The target is a DUF4160 domain-containing protein from Cyanophyceae, possibly just one domain of it.

Target sequence: MPLVLKDQKRNLYVYIYPNDHEPSHVHVFVGRKKSWDQGNIKISLGDNENAPEIIIVDPNIETKLIKEALLLIANNQDLLLEKWRSIHDKKEMDDGGSDG

Starting antibody Fv, with heavy (H:) and light (L:) chains each numbered sequentially: VH: EVQLQQSGPELVQPGASVKISCKTSGYSIELYKTHWVKQSHGKSLEWIGGIDPIYDSTSYKQSFKDKATLTVDKSSSTAYMELNSLTSEDSAVYYCATQGFKYWGQGTLVTVSA VL: DILLTQSPAILSVSPGERVSFSCRASQSVRNYLHWFQQRINGSPRLLIEYASSLASGIPSRFSGSGSGTDFTLTINSVESEDIADYYCQQSKRKPLTFGSGTKLEIK

The two are predicted to dock like this:
Amino acid sequence: MPLVLKDQKRNLYVYIYPNDHEPSHVHVFVGRKKSWDQGNIKISLGDNENAPEIIIVDPNIETKLIKEALLLIANNQDLLLEKWRSIHDKKEMDDGGSDG
Amino acid sequence: EVQLQQSGPELVQPGASVKISCKTSGYSIELYKTHWVKQSHGKSLEWIGGIDPIYDSTSYKQSFKDKATLTVDKSSSTAYMELNSLTSEDSAVYYCATQGFKYWGQGTLVTVSA
Amino acid sequence: DILLTQSPAILSVSPGERVSFSCRASQSVRNYLHWFQQRINGSPRLLIEYASSLASGIPSRFSGSGSGTDFTLTINSVESEDIADYYCQQSKRKPLTFGSGTKLEIK
Repeated sequence: MPLVLKDQKRNLYVYIYPNDHEPSHVHVFVGRKKSWDQGNIKISLGDNENAPEIIIVDPNIETKLIKEALLLIANNQDLLLEKWRSIHDKKEMDDGGSDG
Repeated sequence: EVQLQQSGPELVQPGASVKISCKTSGYSIELYKTHWVKQSHGKSLEWIGGIDPIYDSTSYKQSFKDKATLTVDKSSSTAYMELNSLTSEDSAVYYCATQGFKYWGQGTLVTVSA
Repeated sequence: DILLTQSPAILSVSPGERVSFSCRASQSVRNYLHWFQQRINGSPRLLIEYASSLASGIPSRFSGSGSGTDFTLTINSVESEDIADYYCQQSKRKPLTFGSGTKLEIK
């Protein structure tokens, strides 16, 4: 299930794809994702030493909304990192950087 | 097309300050970190610091905390690095870079002479 | 600070040969290790990000591998335009650090 967080007030929907690789990241859509080519914002989740950062923004997304998306991710960093690990790295498979 | 255009070479005396500009185009400067990197002649690259306009935060390598000051002017899409109290050890090429080092300026040569 | 040690300092190969560059980190950087090319009088150019992901616009003869502390950049068939210095860089922990570089020479 790729939808992991939503902010209905801002119409933002956050997805973690099971086939994505590190760095740990999310895709934030304006409105629920309906197609793979729908505009979105790719945001790294960071870690205990690094705040989330914008990786890529598709064209025609308003700067204010991009900033709001980043802040939504930053305010939910711990939750989203846990959801990333649940989807990609089971506890018995967590290898702390030995994935190549 | 993303471009970072740096200010031209500087020849300065010891004790002076210099302010290097990094004018950006093809992306919104306020959405991405700008990093600054030093390369002394014949030597490797050294990270000086980075400025993040979204979090309104600046980070520096400890050895540069009292040497460099990073700023961003959003209205002119220009990042700046000021180096103070220059010595011969500050003579180097200085780069700005953005988007995880995907895009780099052309470099600014700073020469500190007696 | 995380030290990145590159070896050897100089690689000298003939055109068409396969060459590998080594980068070793003083502590694990997981896959937060990136590779750059710098031609004479040029700016650094990103080749590989996150150990193995080829950057946009980079020829497929370049590849990266490794995780943790040991990393390799490989050029499958060296071309004359590959004459440059090569640097690894880690982004796992501040301060960000670069390796000392390996110079590629073509015989």

All structures and binding effects described here are computed, and none has been measured.

The first mutant is L:N31->L, in CDR-L1, and its predicted affinity seems the same as that of the baseline, the best design so far. The asparagine rests against E22 in a target loop (target residues carry no prefix), and leucine does likewise. A hydrophobic side chain apparently has little to gain beside this acid, so asparagine stays.

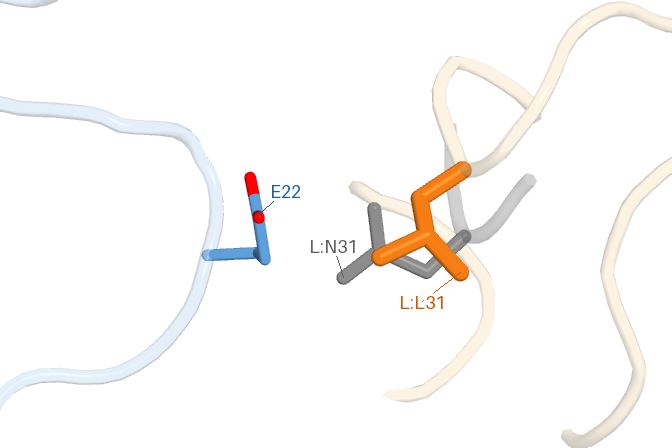
L:N31->L beside target E22, with the old side chain gray, the new one orange and the target blue. Only one of the repeated predictions is pictured each time, with dashes for its possible hydrogen bonds; a bond that most other predictions lack is treated as absent in the text.

With L:Y32->W in place, also in CDR-L1, predicted binding rises. Tyrosine lies against P23, whereas tryptophan meets G46, D47 and N50, and L:K92 gains a salt bridge to E49. The broader indole ring may cover this loop-rich surface more effectively. The swap joins the baseline.

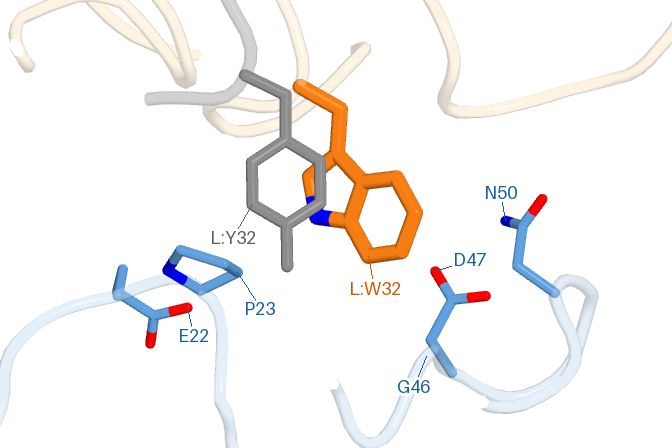
L:Y32->W with target E22, P23, G46, D47 and N50.

Against the target, the H:D52->Y form is predicted to perform better than the baseline. This CDR-H2 aspartate has no lasting contact, while tyrosine packs against E53 and hydrogen-bonds to the backbone of P52. The binder also shifts: H:I54 reaches L71, H:K74 no longer sits near the like-charged K67, and L:W32 leaves G46 and D47. A ring that spans the gap to the target plausibly helps, though the repositioning may contribute too. We carry this swap forward.

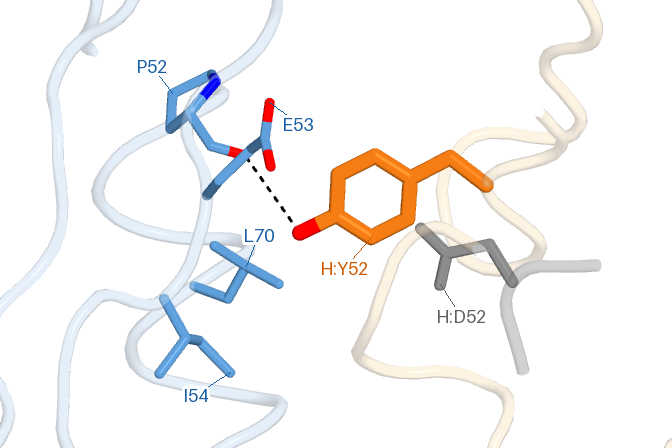
H:D52->Y with target P52, E53, I54 and L70.

After L:N31->S, the binder is expected to show about the same affinity as the baseline. Asparagine now only grazes E22, as does the smaller serine, so there is little to lose. A new contact between L:R93 and S98 brings no evident benefit, and the baseline is unchanged.

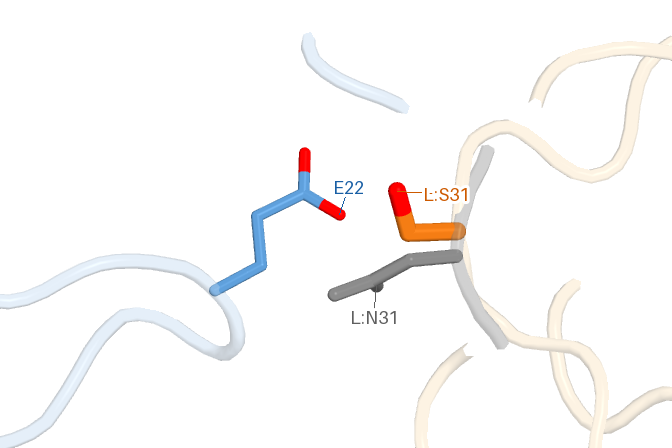
L:N31->S beside target E22.

The swap H:L31->M, in CDR-H1, underperforms the baseline in the predictions. Leucine sits between I54 on a target strand and I66 and K67 on a helix. Methionine keeps the helix contacts and adds T63 and L70, but gives up I54. Nearby, H:Y52 gains A51, while H:Y55 gains L71 and a hydrogen bond to the L70 backbone. Extra contacts need not mean a better fit, and leucine's compact, branched shape probably suits this spot better. Leucine stays.

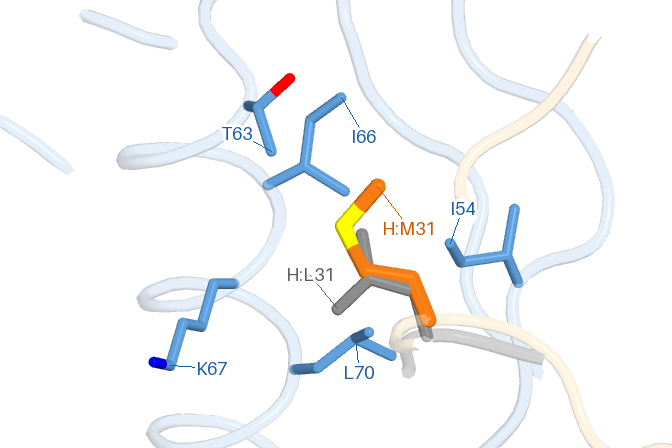
H:L31->M with target I54, T63, I66, K67 and L70.

The H:I54->V mutant, in CDR-H2, seems to equal the baseline in computed affinity. Isoleucine lies along the helix at K67, L70 and L71, and valine, one carbon smaller, loses L70. Its neighbors may compensate, since H:L31 picks up L70 while H:Y55 touches L71 and hydrogen-bonds to the L70 backbone. We keep isoleucine.

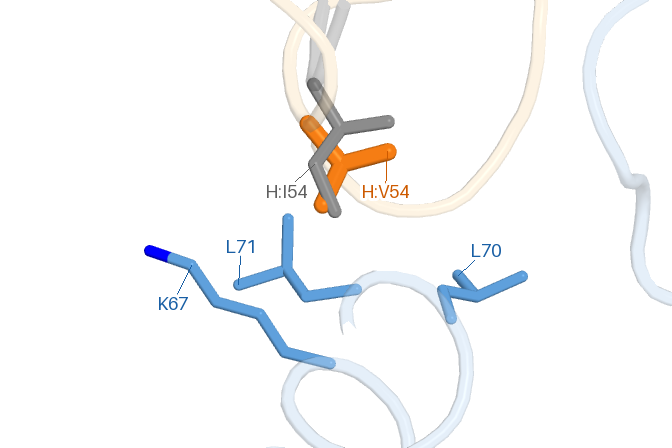
H:I54->V with target K67, L70 and L71.

With L:N31->I in place, predicted binding stays level. Isoleucine presses against E22, which asparagine only brushes. As with leucine, nonpolar contact with this glutamate appears to be worth little, and the swap is set aside.

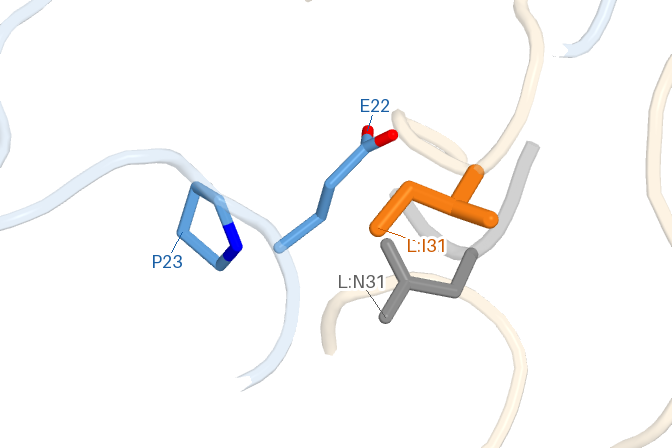
L:N31->I with target E22 and P23.

The L:S28->N form, in CDR-L1, is modelled to perform on a par with the baseline. Serine makes only glancing contact with D95, and asparagine holds no stable contact at all. The position probably lies too far toward the rim for this exchange of polar groups to matter. Serine remains.

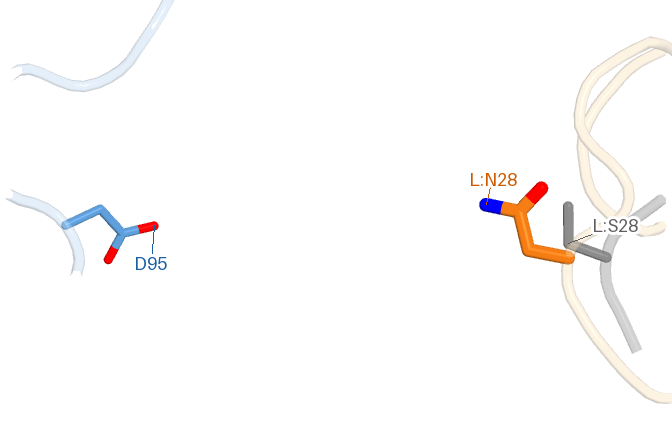
L:S28->N near target D95.

After H:Y55->V, in CDR-H2, the binder shows a predicted loss in affinity. Tyrosine stretches from A51 in a loop to A74 in the helix and hydrogen-bonds to the P52 backbone. Valine retains only A51. H:Y52 gains packing on A51 and P52, and L:K94 a hydrogen bond to N50, but these do not make up the difference. Valine is likely too short to bridge loop and helix, and we discard it.

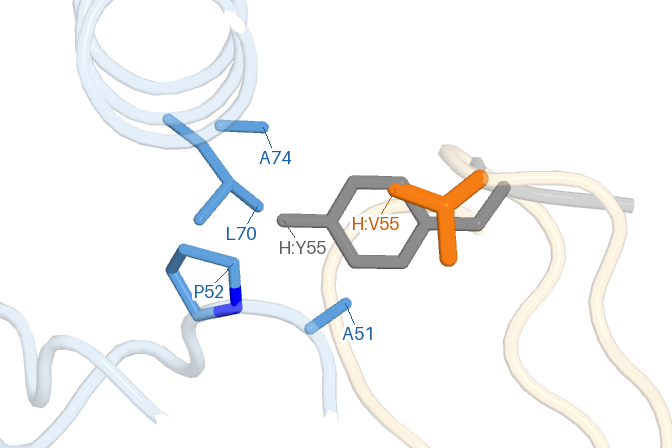
H:Y55->V with target A51, P52, L70 and A74.

The swap H:L31->F falls short of the baseline in modelled binding. Like methionine, phenylalanine keeps I66 and K67, adds T63 and L70, and loses I54, while L:N31 settles closer to E22. Two different hydrophobic residues giving the same pattern suggest that this site selects for shape as well as hydrophobicity. Leucine again stays.

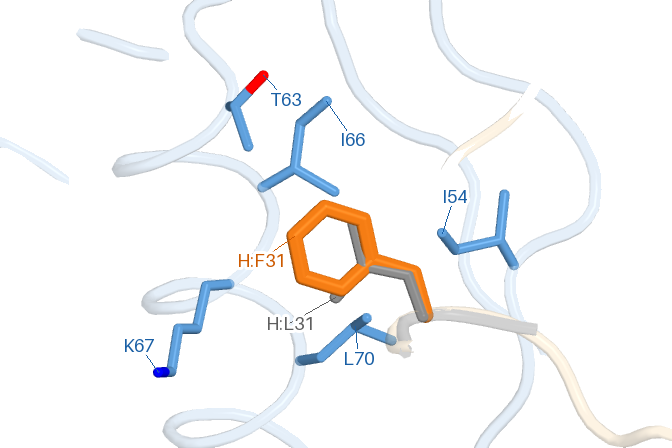
H:L31->F with target I54, T63, I66, K67 and L70.

For H:Y55->F, predicted affinity appears higher than the baseline's. Removing the hydroxyl costs the hydrogen bond to the P52 backbone, but the ring keeps A51 and A74 and adds L70. H:Y52 also packs against A51 and P52, and H:K33 against E53. Compare valine, which loses the same hydrogen bond along with the ring. We can infer that this nonpolar patch rewards the ring's reach and can do without the hydroxyl. Phenylalanine enters the baseline.

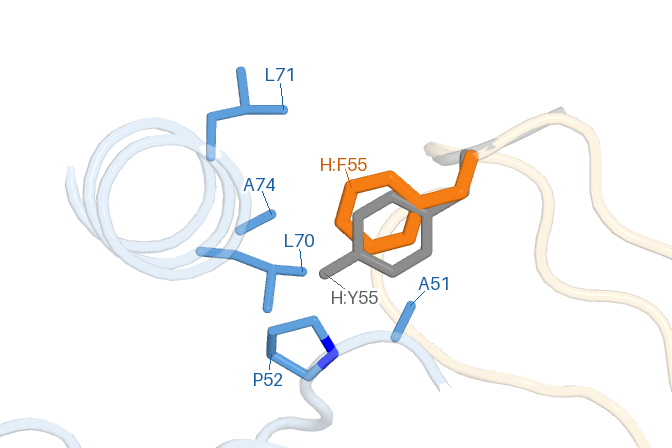
H:Y55->F with target A51, P52, L70, L71 and A74.

With L:N31->S placed on this updated baseline, computed binding holds level. Here asparagine both packs against E22 and hydrogen-bonds to its backbone, whereas serine scarcely reaches it. Those contacts look useful, yet they seem to contribute little. The swap is not kept.

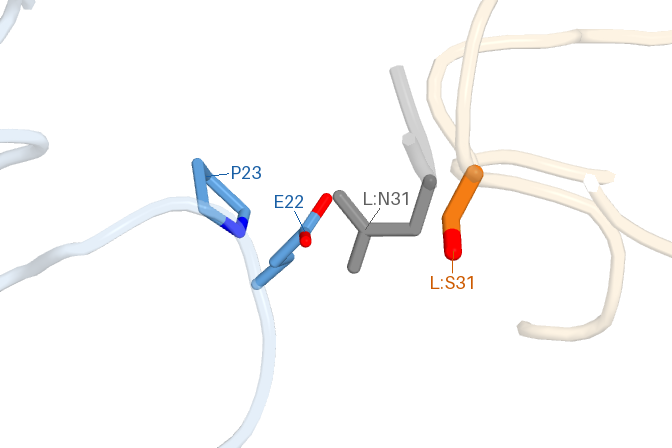
L:N31->S with target E22 and P23.

Against the target, the L:K92->L form is expected to do about as well as the baseline. This CDR-L3 lysine forms salt bridges in earlier designs but now has no persistent partner, and leucine finds none either. A hydrogen bond from H:K102 to the I55 backbone appears without apparent gain. We retain lysine.

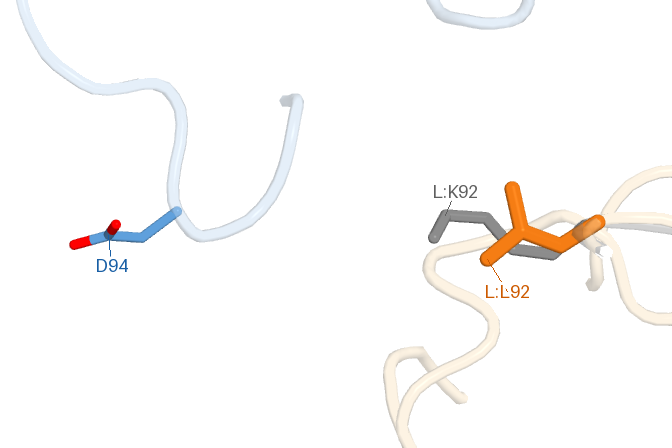
L:K92->L near target D94.

After L:K92->H, predicted affinity remains at parity with the baseline. Histidine, like lysine, makes no lasting contact. Together with the leucine result, this suggests that a full positive charge is dispensable here. The baseline stands.

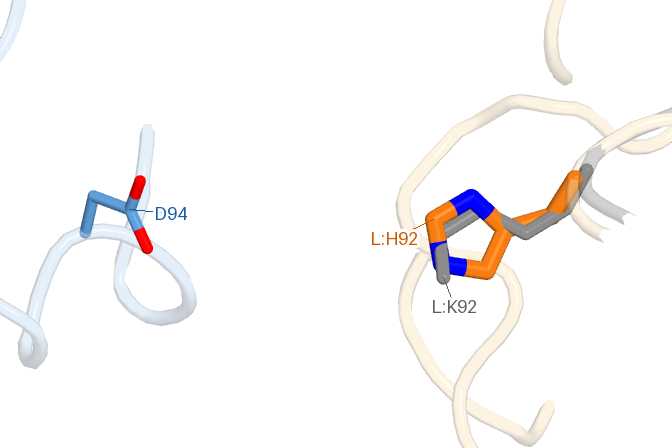
L:K92->H near target D94.

The swap L:A55->Q, in CDR-L2, matches the baseline in the predictions. Neither alanine nor the longer, polar glutamine engages the target, presumably because the position is out of reach. Alanine stays.

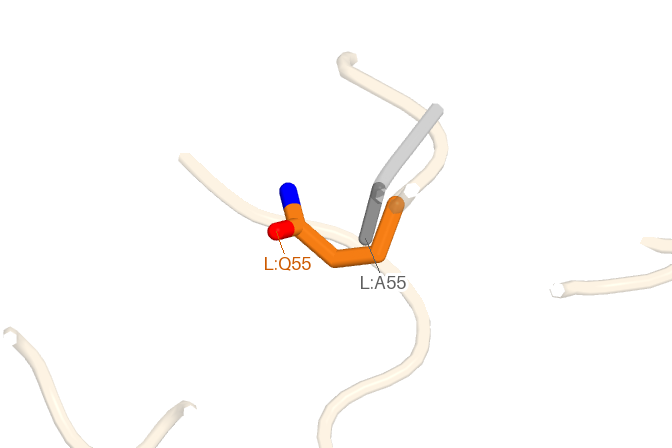
L:A55->Q, with no target residue close enough to draw.

The L:Y50->F mutant, also in CDR-L2, seems to have the same computed affinity as the baseline. Both rings lie against P23, a common pairing of an aromatic face with proline. The hydroxyl appears to add little, and its removal offers no advantage, so tyrosine remains.

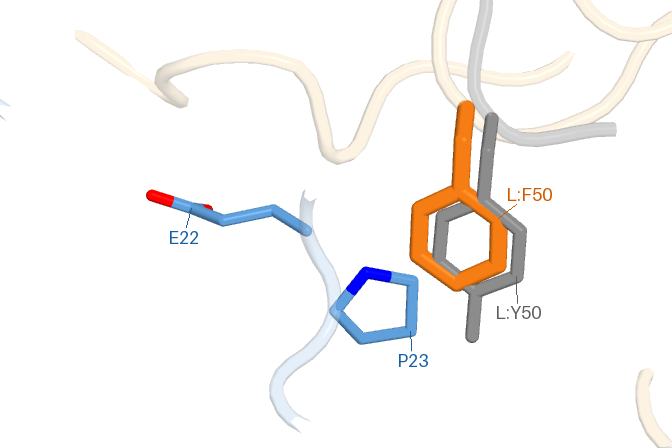
L:Y50->F with target E22 and P23.

With H:Y52->K in place, predicted binding falls sharply. Lysine preserves the hydrogen bond to the P52 backbone but loses tyrosine's packing on A51, P52 and E53, and H:K33 stops packing against E53. A positive charge might look attractive near that glutamate, yet the new lysine forms no salt bridge. The ring's broad contact is probably what matters most, and we keep tyrosine.

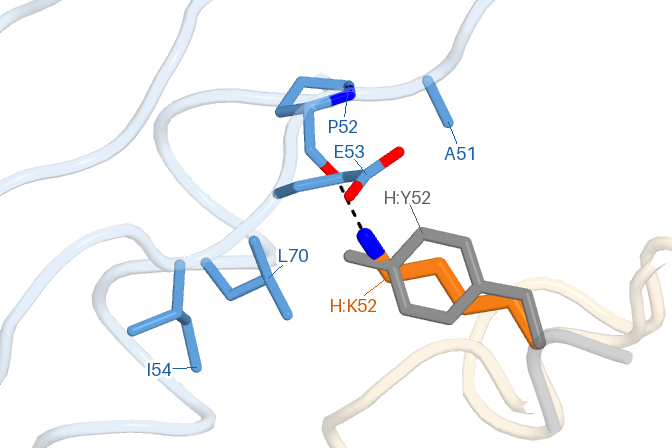
H:Y52->K with target A51, P52, E53, I54 and L70.

The best design overall carries L:Y32->W/H:D52->Y/H:Y55->F. It is predicted to bind far better than the starting antibody, and its interface is modelled with confidence.

Final sequence: VH: EVQLQQSGPELVQPGASVKISCKTSGYSIELYKTHWVKQSHGKSLEWIGGIYPIFDSTSYKQSFKDKATLTVDKSSSTAYMELNSLTSEDSAVYYCATQGFKYWGQGTLVTVSA VL: DILLTQSPAILSVSPGERVSFSCRASQSVRNWLHWFQQRINGSPRLLIEYASSLASGIPSRFSGSGSGTDFTLTINSVESEDIADYYCQQSKRKPLTFGSGTKLEIK

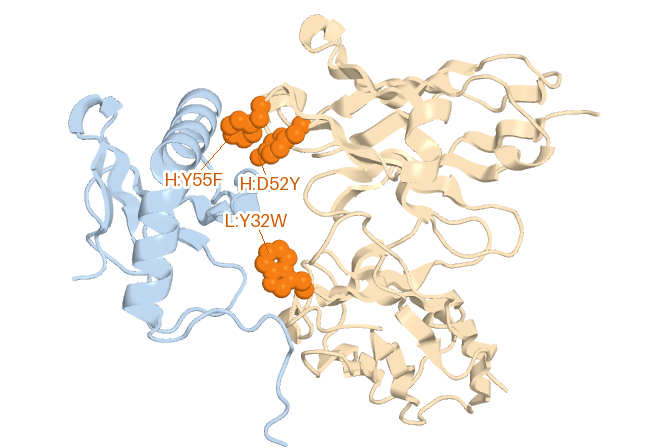
The final complex, with the target pale blue, the binder pale orange and the side chains that differ from the start as orange spheres.

For this target, the predictions favor aromatic rings in CDR-H2: tyrosine at H:52, covering A51, P52 and E53 and hydrogen-bonding to the backbone, and phenylalanine at H:55, spanning A51, L70 and A74. Along the helix, they favor leucine at H:31, against I66 and K67, and accept isoleucine or valine at H:54. On the light chain they prefer tryptophan at L:32, which in the final model hydrogen-bonds to E22 and packs against P23, while either tyrosine or phenylalanine serves at L:50.

The final model also has salt bridges from H:E30 to K67, H:K33 to E53 and L:R30 to E22, though no mutant tests their value. The swaps tried at L:28, L:31, L:55 and L:92 make little predicted difference. The predictions argue against lysine or aspartate at H:52, a short side chain such as valine at H:55, and methionine or phenylalanine at H:31.